HicA from Thermodesulfobacteriota is the toxin of a bacterial toxin-antitoxin pair.

Target sequence, which may represent one domain: MTTYDKRLERIKRNPKDVKFTDLVSILLHYGFVEVRSKGSHRIFKHPSWNGILTLQEIRGKAKPYQVRQAIKAIEEVKHENE

Starting binder, 74 residues: SSNMSKAEKKERIKELEAELAKLNQKLSELQKEMERAKAAGEGEDPELERQFDKYLKQIDESLDEVDELEDELD

A model of the two together, with the target as the first chain:
Amino acid sequence: MTTYDKRLERIKRNPKDVKFTDLVSILLHYGFVEVRSKGSHRIFKHPSWNGILTLQEIRGKAKPYQVRQAIKAIEEVKHENE
Amino acid sequence: SSNMSKAEKKERIKELEAELAKLNQKLSELQKEMERAKAAGEGEDPELERQFDKYLKQIDESLDEVDELEDELD
Repeated sequence: MTTYDKRLERIKRNPKDVKFTDLVSILLHYGFVEVRSKGSHRIFKHPSWNGILTLQEIRGKAKPYQVRQAIKAIEEVKHENE
Repeated sequence: SSNMSKAEKKERIKELEAELAKLNQKLSELQKEMERAKAAGEGEDPELERQFDKYLKQIDESLDEVDELEDELD
């Protein structure tokens, strides 16, 4: 299990206390790219994935629903590349 | 809110999550069109930007309500 796989498992266990910068680092590791930034919103895509992630930073933290959506997207990308 | 039962709060969360999924799909479609226009050398389209911002605001509002309802269920 890689360092990023361990970090992914940690945010799965507690999506309510995730630093925004940690979530972005995990997304970048799994191949997501930021395609747009607007105010507090950051928008991510992955070339092998047909969706879009909207993230919002509030006081350095990511919102729990958006953390859950990011995890789901990462897992979809991991399974498609296996 | 304080007037809703647990069952009503769970049902409202389902409605909001369905709306969030729909809004994300609309954003994805707009992002595809912005990427197509950029690749074609057409520049930025202010109408697409305005629609994108409108959907982001709706996402914010729905997500805030989900967060409130989930906190109330705990």

The binder's two helices lay across a site comprising strand residues such as R36, K38, H41 and K45, a loop from N50 to I52, loop residues K16 and K63, and a helix bearing Y65, Q66 and R68. All structures and effects described here were computed, not measured. Each variant was made from, and compared with, the best design so far, called the template.

## Variant 1: L63W

With L63W in helix 2, the binder was predicted to bind worse. Leucine had packed against target K63, Y65 and Q66, whereas tryptophan kept only Y65. Binder L20 also lost Y65, suggesting that the bulky ring disturbed the surrounding fit. The edit was dropped.

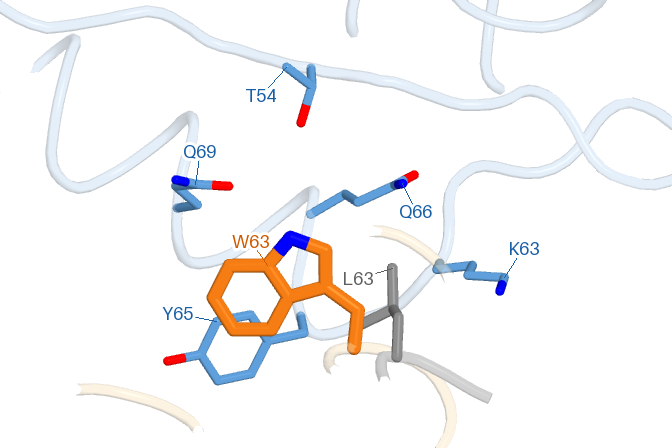
L63W near target K63, Y65 and Q66, with the old side chain gray, the new one orange and target residues blue. These views use one predicted model apiece and draw its polar contacts as dashes; some don't hold up in repeat predictions, and the text doesn't count them.

## Variant 2: K32Q

K32Q, in helix 1, left predicted binding about the same. Lysine had only grazed target N50, and glutamine merely brushed N50 and K45, so little appeared to depend on this charge. The template kept K32.

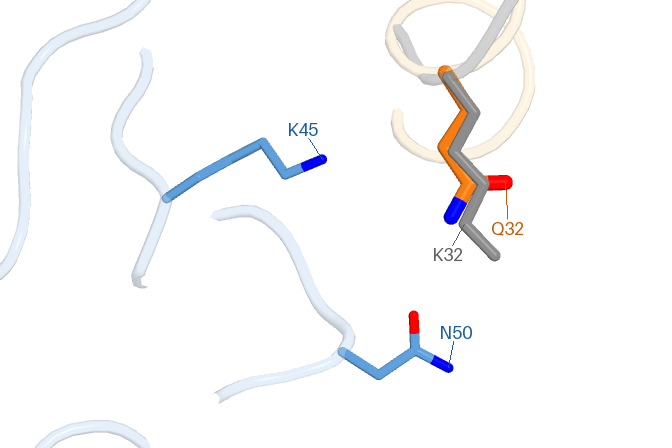
K32Q beside target K45 and N50.

## Variant 3: D60Y and E70R

Combining D60Y and E70R in helix 2 gave a design predicted to bind far worse. Binder D60 had hydrogen-bonded to target H41, and E70 had formed a salt bridge with target R68. The variant could not be placed reliably on the target. Crowding by tyrosine and repulsion between arginines were plausible but inseparable causes, and neither edit was kept.

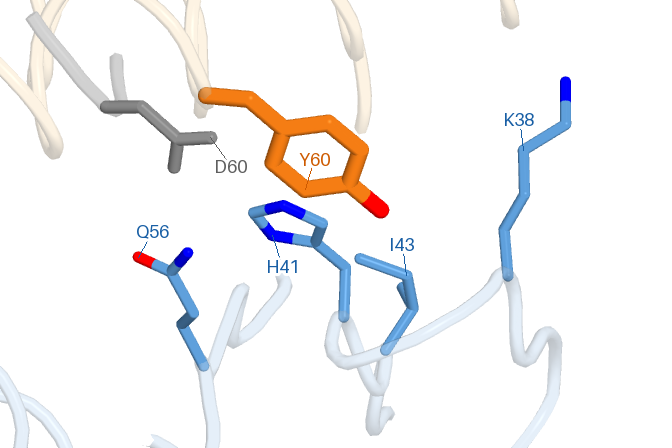
D60Y with target K38, H41, I43 and Q56.

## Variant 4: D60S and E70D

The pair D60S and E70D was predicted to bind better. Serine kept the hydrogen bond to target H41 and added one to target Q56, while the shorter acid at position 70 switched from target R68 to K16. A hydroxyl can both donate and accept hydrogen bonds, which may have suited this polar patch, although the gain could not be assigned to either edit. Both entered the template.

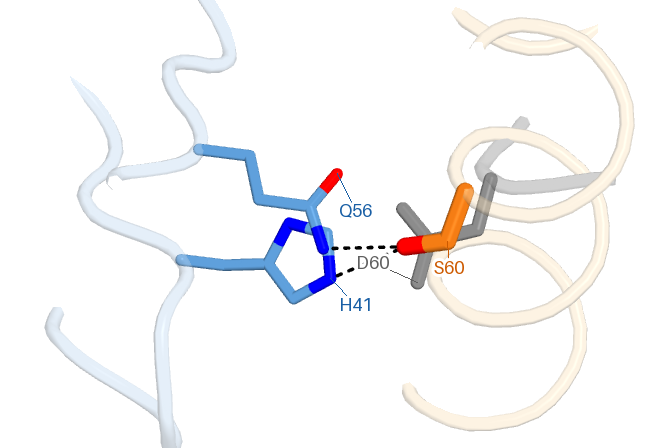
D60S beside target H41 and Q56.

## Variant 5: E35P

Predicted binding was worse after E35P in helix 1. Glutamate had paired with target K45, but proline made no lasting contact, and binder N24 lost its hydrogen bond to the backbone of target I52. Proline lacks the amide hydrogen that supports a helix, so local distortion may have contributed. E35 stayed.

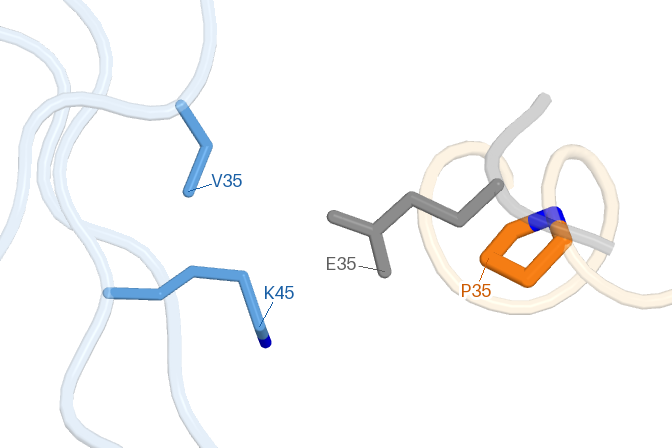
E35P near target V35 and K45.

## Variant 6: D74E

D74E, at the binder's C-terminus, made no appreciable difference to predicted binding. Both acids formed a salt bridge with target K16, the flexible tail presumably absorbing the extra length. The template was unchanged.

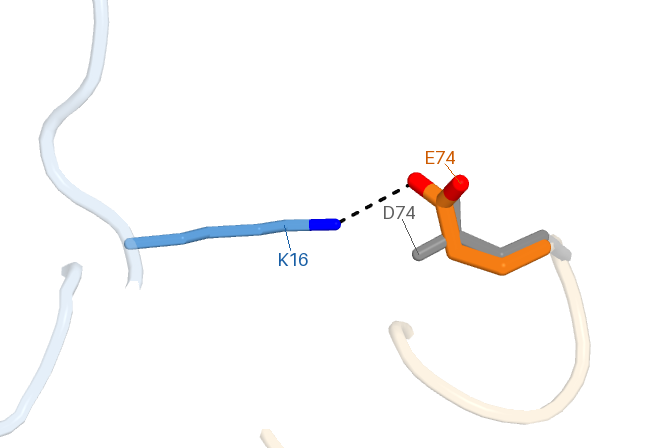
D74E beside target K16.

## Variant 7: L56V

The L56V variant was predicted to bind far worse. In the middle of helix 2, leucine had packed against target K38 and H41; valine reached only H41. Contacts also shifted along helix 1, where E17 lost its salt bridge with target R68 and N24 its backbone hydrogen bond to target I52. The shorter side chain may have seated the whole binder differently, and leucine was retained.

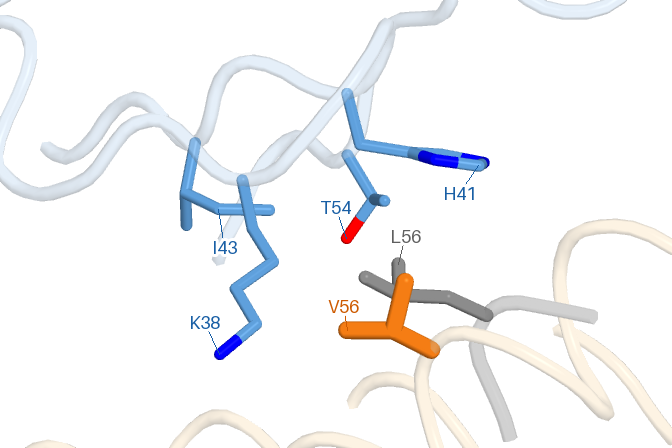
L56V among target K38, H41, I43 and T54.

## Variant 8: E35M

E35M was predicted to bind far worse. Like proline, methionine gave up the salt bridge with target K45 without finding a steady contact, and binder N24 again lost its bond to target I52. Because methionine suits helices, distortion could not explain both results. An acid seemed preferable near K45, and the edit was discarded.

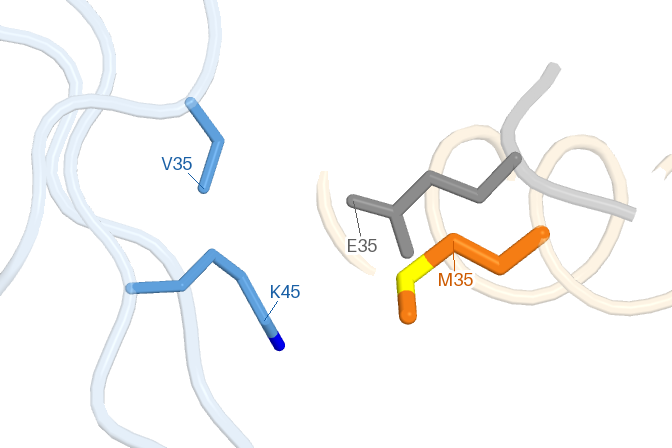
E35M near target V35 and K45.

## Variant 9: L56K

Introducing L56K made predicted binding far worse. Lysine still packed on target H41 and made a backbone hydrogen bond with it, but lost leucine's packing on K38 and brought a positive charge near target R36. Binder D53 also lost its salt bridge with K38. Repulsion probably compounded the poorer packing, so the template kept L56.

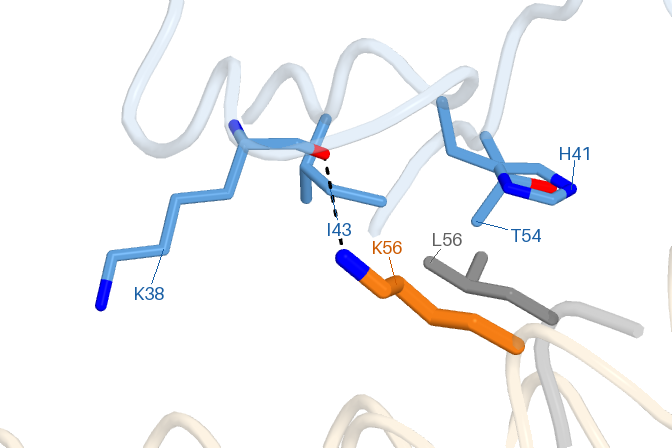
L56K among target K38, H41, I43 and T54.

## Variant 10: D70V

With D70V, the design was predicted to bind worse. Aspartate had formed a salt bridge with target K16, which valine scarcely touched. This isolated edit suggested that the end of helix 2 benefited from negative charge, and D70 remained.

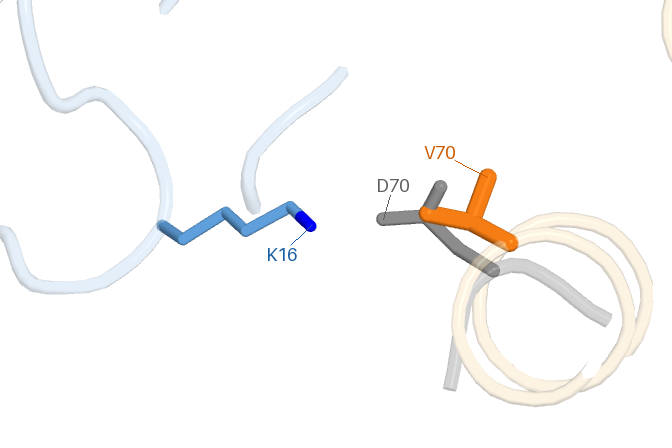
D70V beside target K16.

## Variant 11: S28L

S28L, in helix 1, was predicted to bind better. Serine had packed only against target I52, while leucine covered both G51 and I52. Glycine leaves its backbone exposed, offering a surface for a larger nonpolar side chain. That packing apparently outweighed the loss of binder N24's hydrogen bond to target T54 and E35's salt bridge with target K45. The bridge was thus dispensable here, so its loss may not fully explain the earlier E35 results. L28 joined the template.

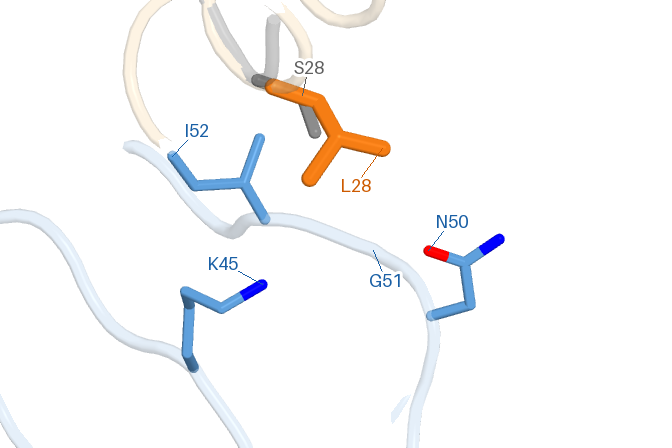
S28L against target N50, G51 and I52.

## Variant 12: L28V and K32G

Together, L28V and K32G were predicted to bind far worse. Valine still packed on target G51 and I52, but glycine lost the hydrogen bond that K32 now made to target N50. Distant salt bridges with target R68 and K63 also disappeared. Both new residues favor helices less than those they replaced, so helix 1 may have loosened, though their effects could not be separated. Neither was adopted.

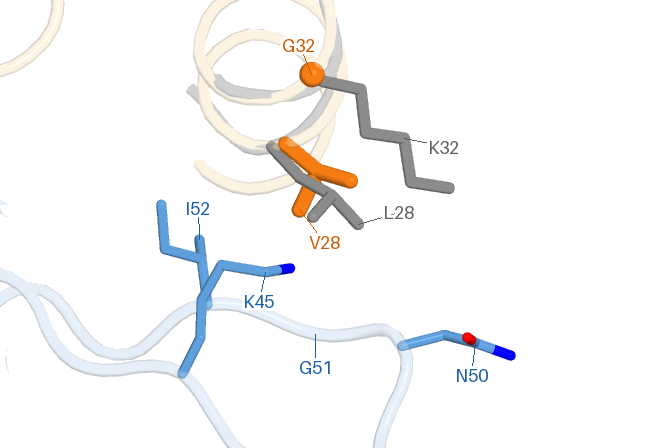
L28V and K32G near target N50, G51 and I52.

## Variant 13: L28R and D67N

The variant carrying L28R and D67N was predicted to bind worse. Arginine preserved packing on target G51 and I52 and added contacts with N50, including a hydrogen bond to its backbone. In helix 2, asparagine touched target K63 but could not form aspartate's salt bridge. Both edits made the binder less negative against a basic surface, a possible cause that could not be pinned on either alone. The template stood.

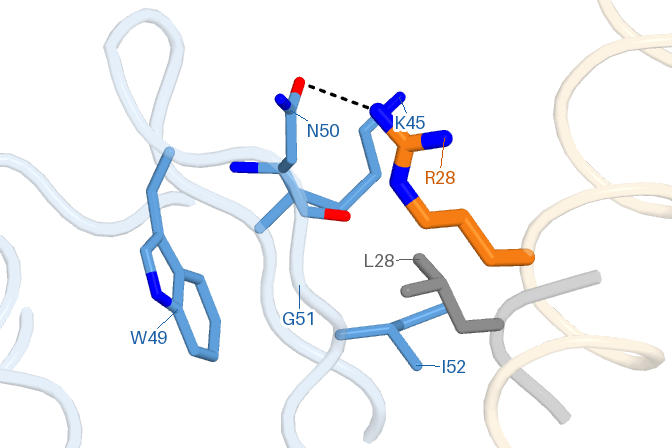
L28R beside target N50, G51 and I52.

## Variant 14: L56E and L63F

Predicted binding became far worse with L56E and L63F. Glutamate retained target H41 but lost the packing on K38, despite its complementary charge. Phenylalanine kept target Y65 and Q66 but lost K63. Each change echoed an earlier loss at the same position, though their shares of the effect were unknown. Both were dropped.

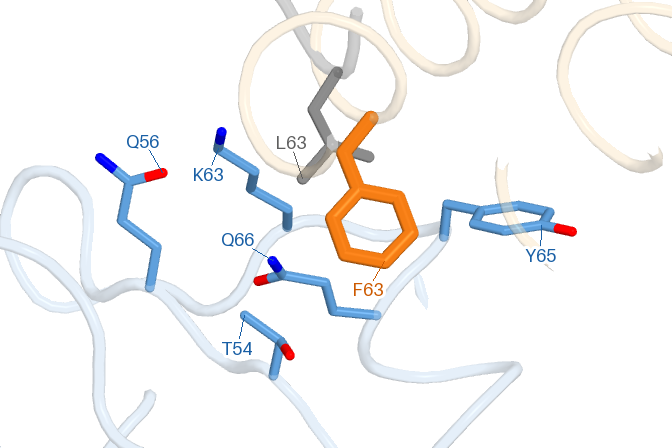
L63F near target K63, Y65 and Q66.

## Variant 15: D53E

D53E in helix 2 was predicted to bind about as well as the template. Either acid packed against target K38 and formed a salt bridge with it, suggesting that this flexible lysine could accommodate both lengths. D53 was left in place.

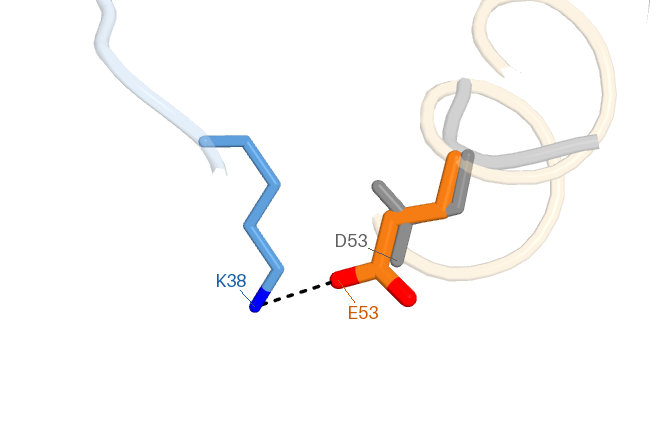
D53E beside target K38.

## Variant 16: E17W and E35Q

When E17W and E35Q were combined in helix 1, the design was predicted to bind far worse. E17 had packed on target Y65 and paired with R68, while E35 only grazed target K45 in this template. No dependable pose emerged for the variant. Added bulk or the removal of two acids might have been responsible, and neither edit was retained.

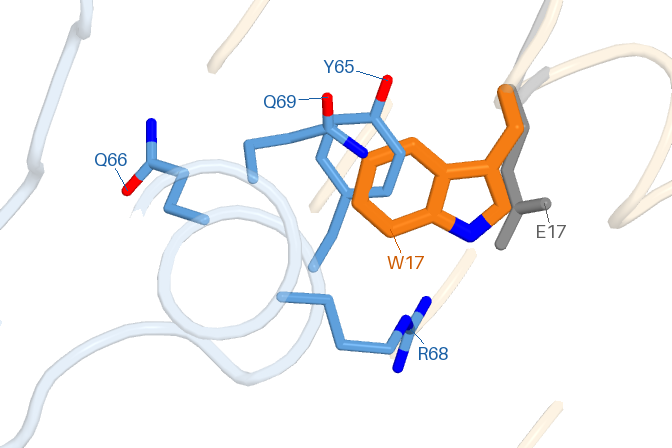
E17W, laid onto the template's pose, near target Y65, Q66 and R68.

## Variant 17: L63V

L63V was predicted to bind better. Unlike the aromatic replacements, valine preserved leucine's packing on target K63, Y65 and Q66. Elsewhere, binder S60 gained a hydrogen bond to target K63, L28 reached target N50, and E35 regained target K45, although D67 lost its salt bridge with K63. The smaller side chain may have let the helices settle more snugly, and the edit was kept.

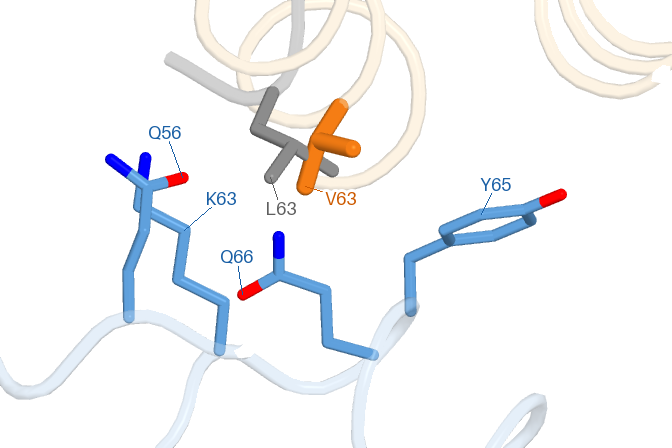
L63V among target Q56, K63, Y65 and Q66.

## The final design

The best design carried S28L, D60S, L63V and E70D. It had a confidently modelled interface and was predicted to bind far better than the starting binder.

Final sequence: SSNMSKAEKKERIKELEAELAKLNQKLLELQKEMERAKAAGEGEDPELERQFDKYLKQISESVDEVDELDDELD

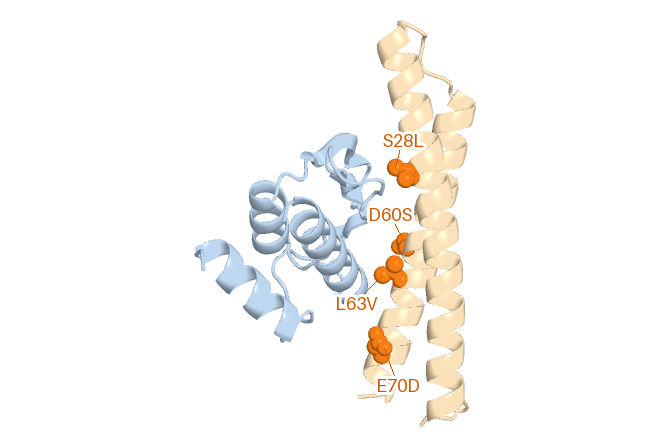
The final complex, with the target pale blue, the binder pale orange and side chains that differ from the start as orange spheres.

## What the target wants

The predictions favored well-fitted nonpolar side chains at three binder positions: leucine at 28 over the target's N50 to I52 loop, leucine at 56 against H41, and compact valine at 63 against K63, Y65 and Q66. Serine at 60 supplied hydrogen bonds between these contacts, though it was never tested alone. Binder F52, packing on target R36 and I43, and N24, bonded to the I52 backbone, also contributed contacts but were never edited.

Around this core, the predictions favored acids facing the target's basic residues. In the final model, binder E35 paired with target K45, E49 with R36, D53 with K38, D64 with K63, D70 with R68, and D71 and D74 with K16. Either acid served at 53 and 74. The predictions argued against aromatic bulk at 63, shorter or charged residues at 56, proline or methionine at 35, and removal of the acid at 70.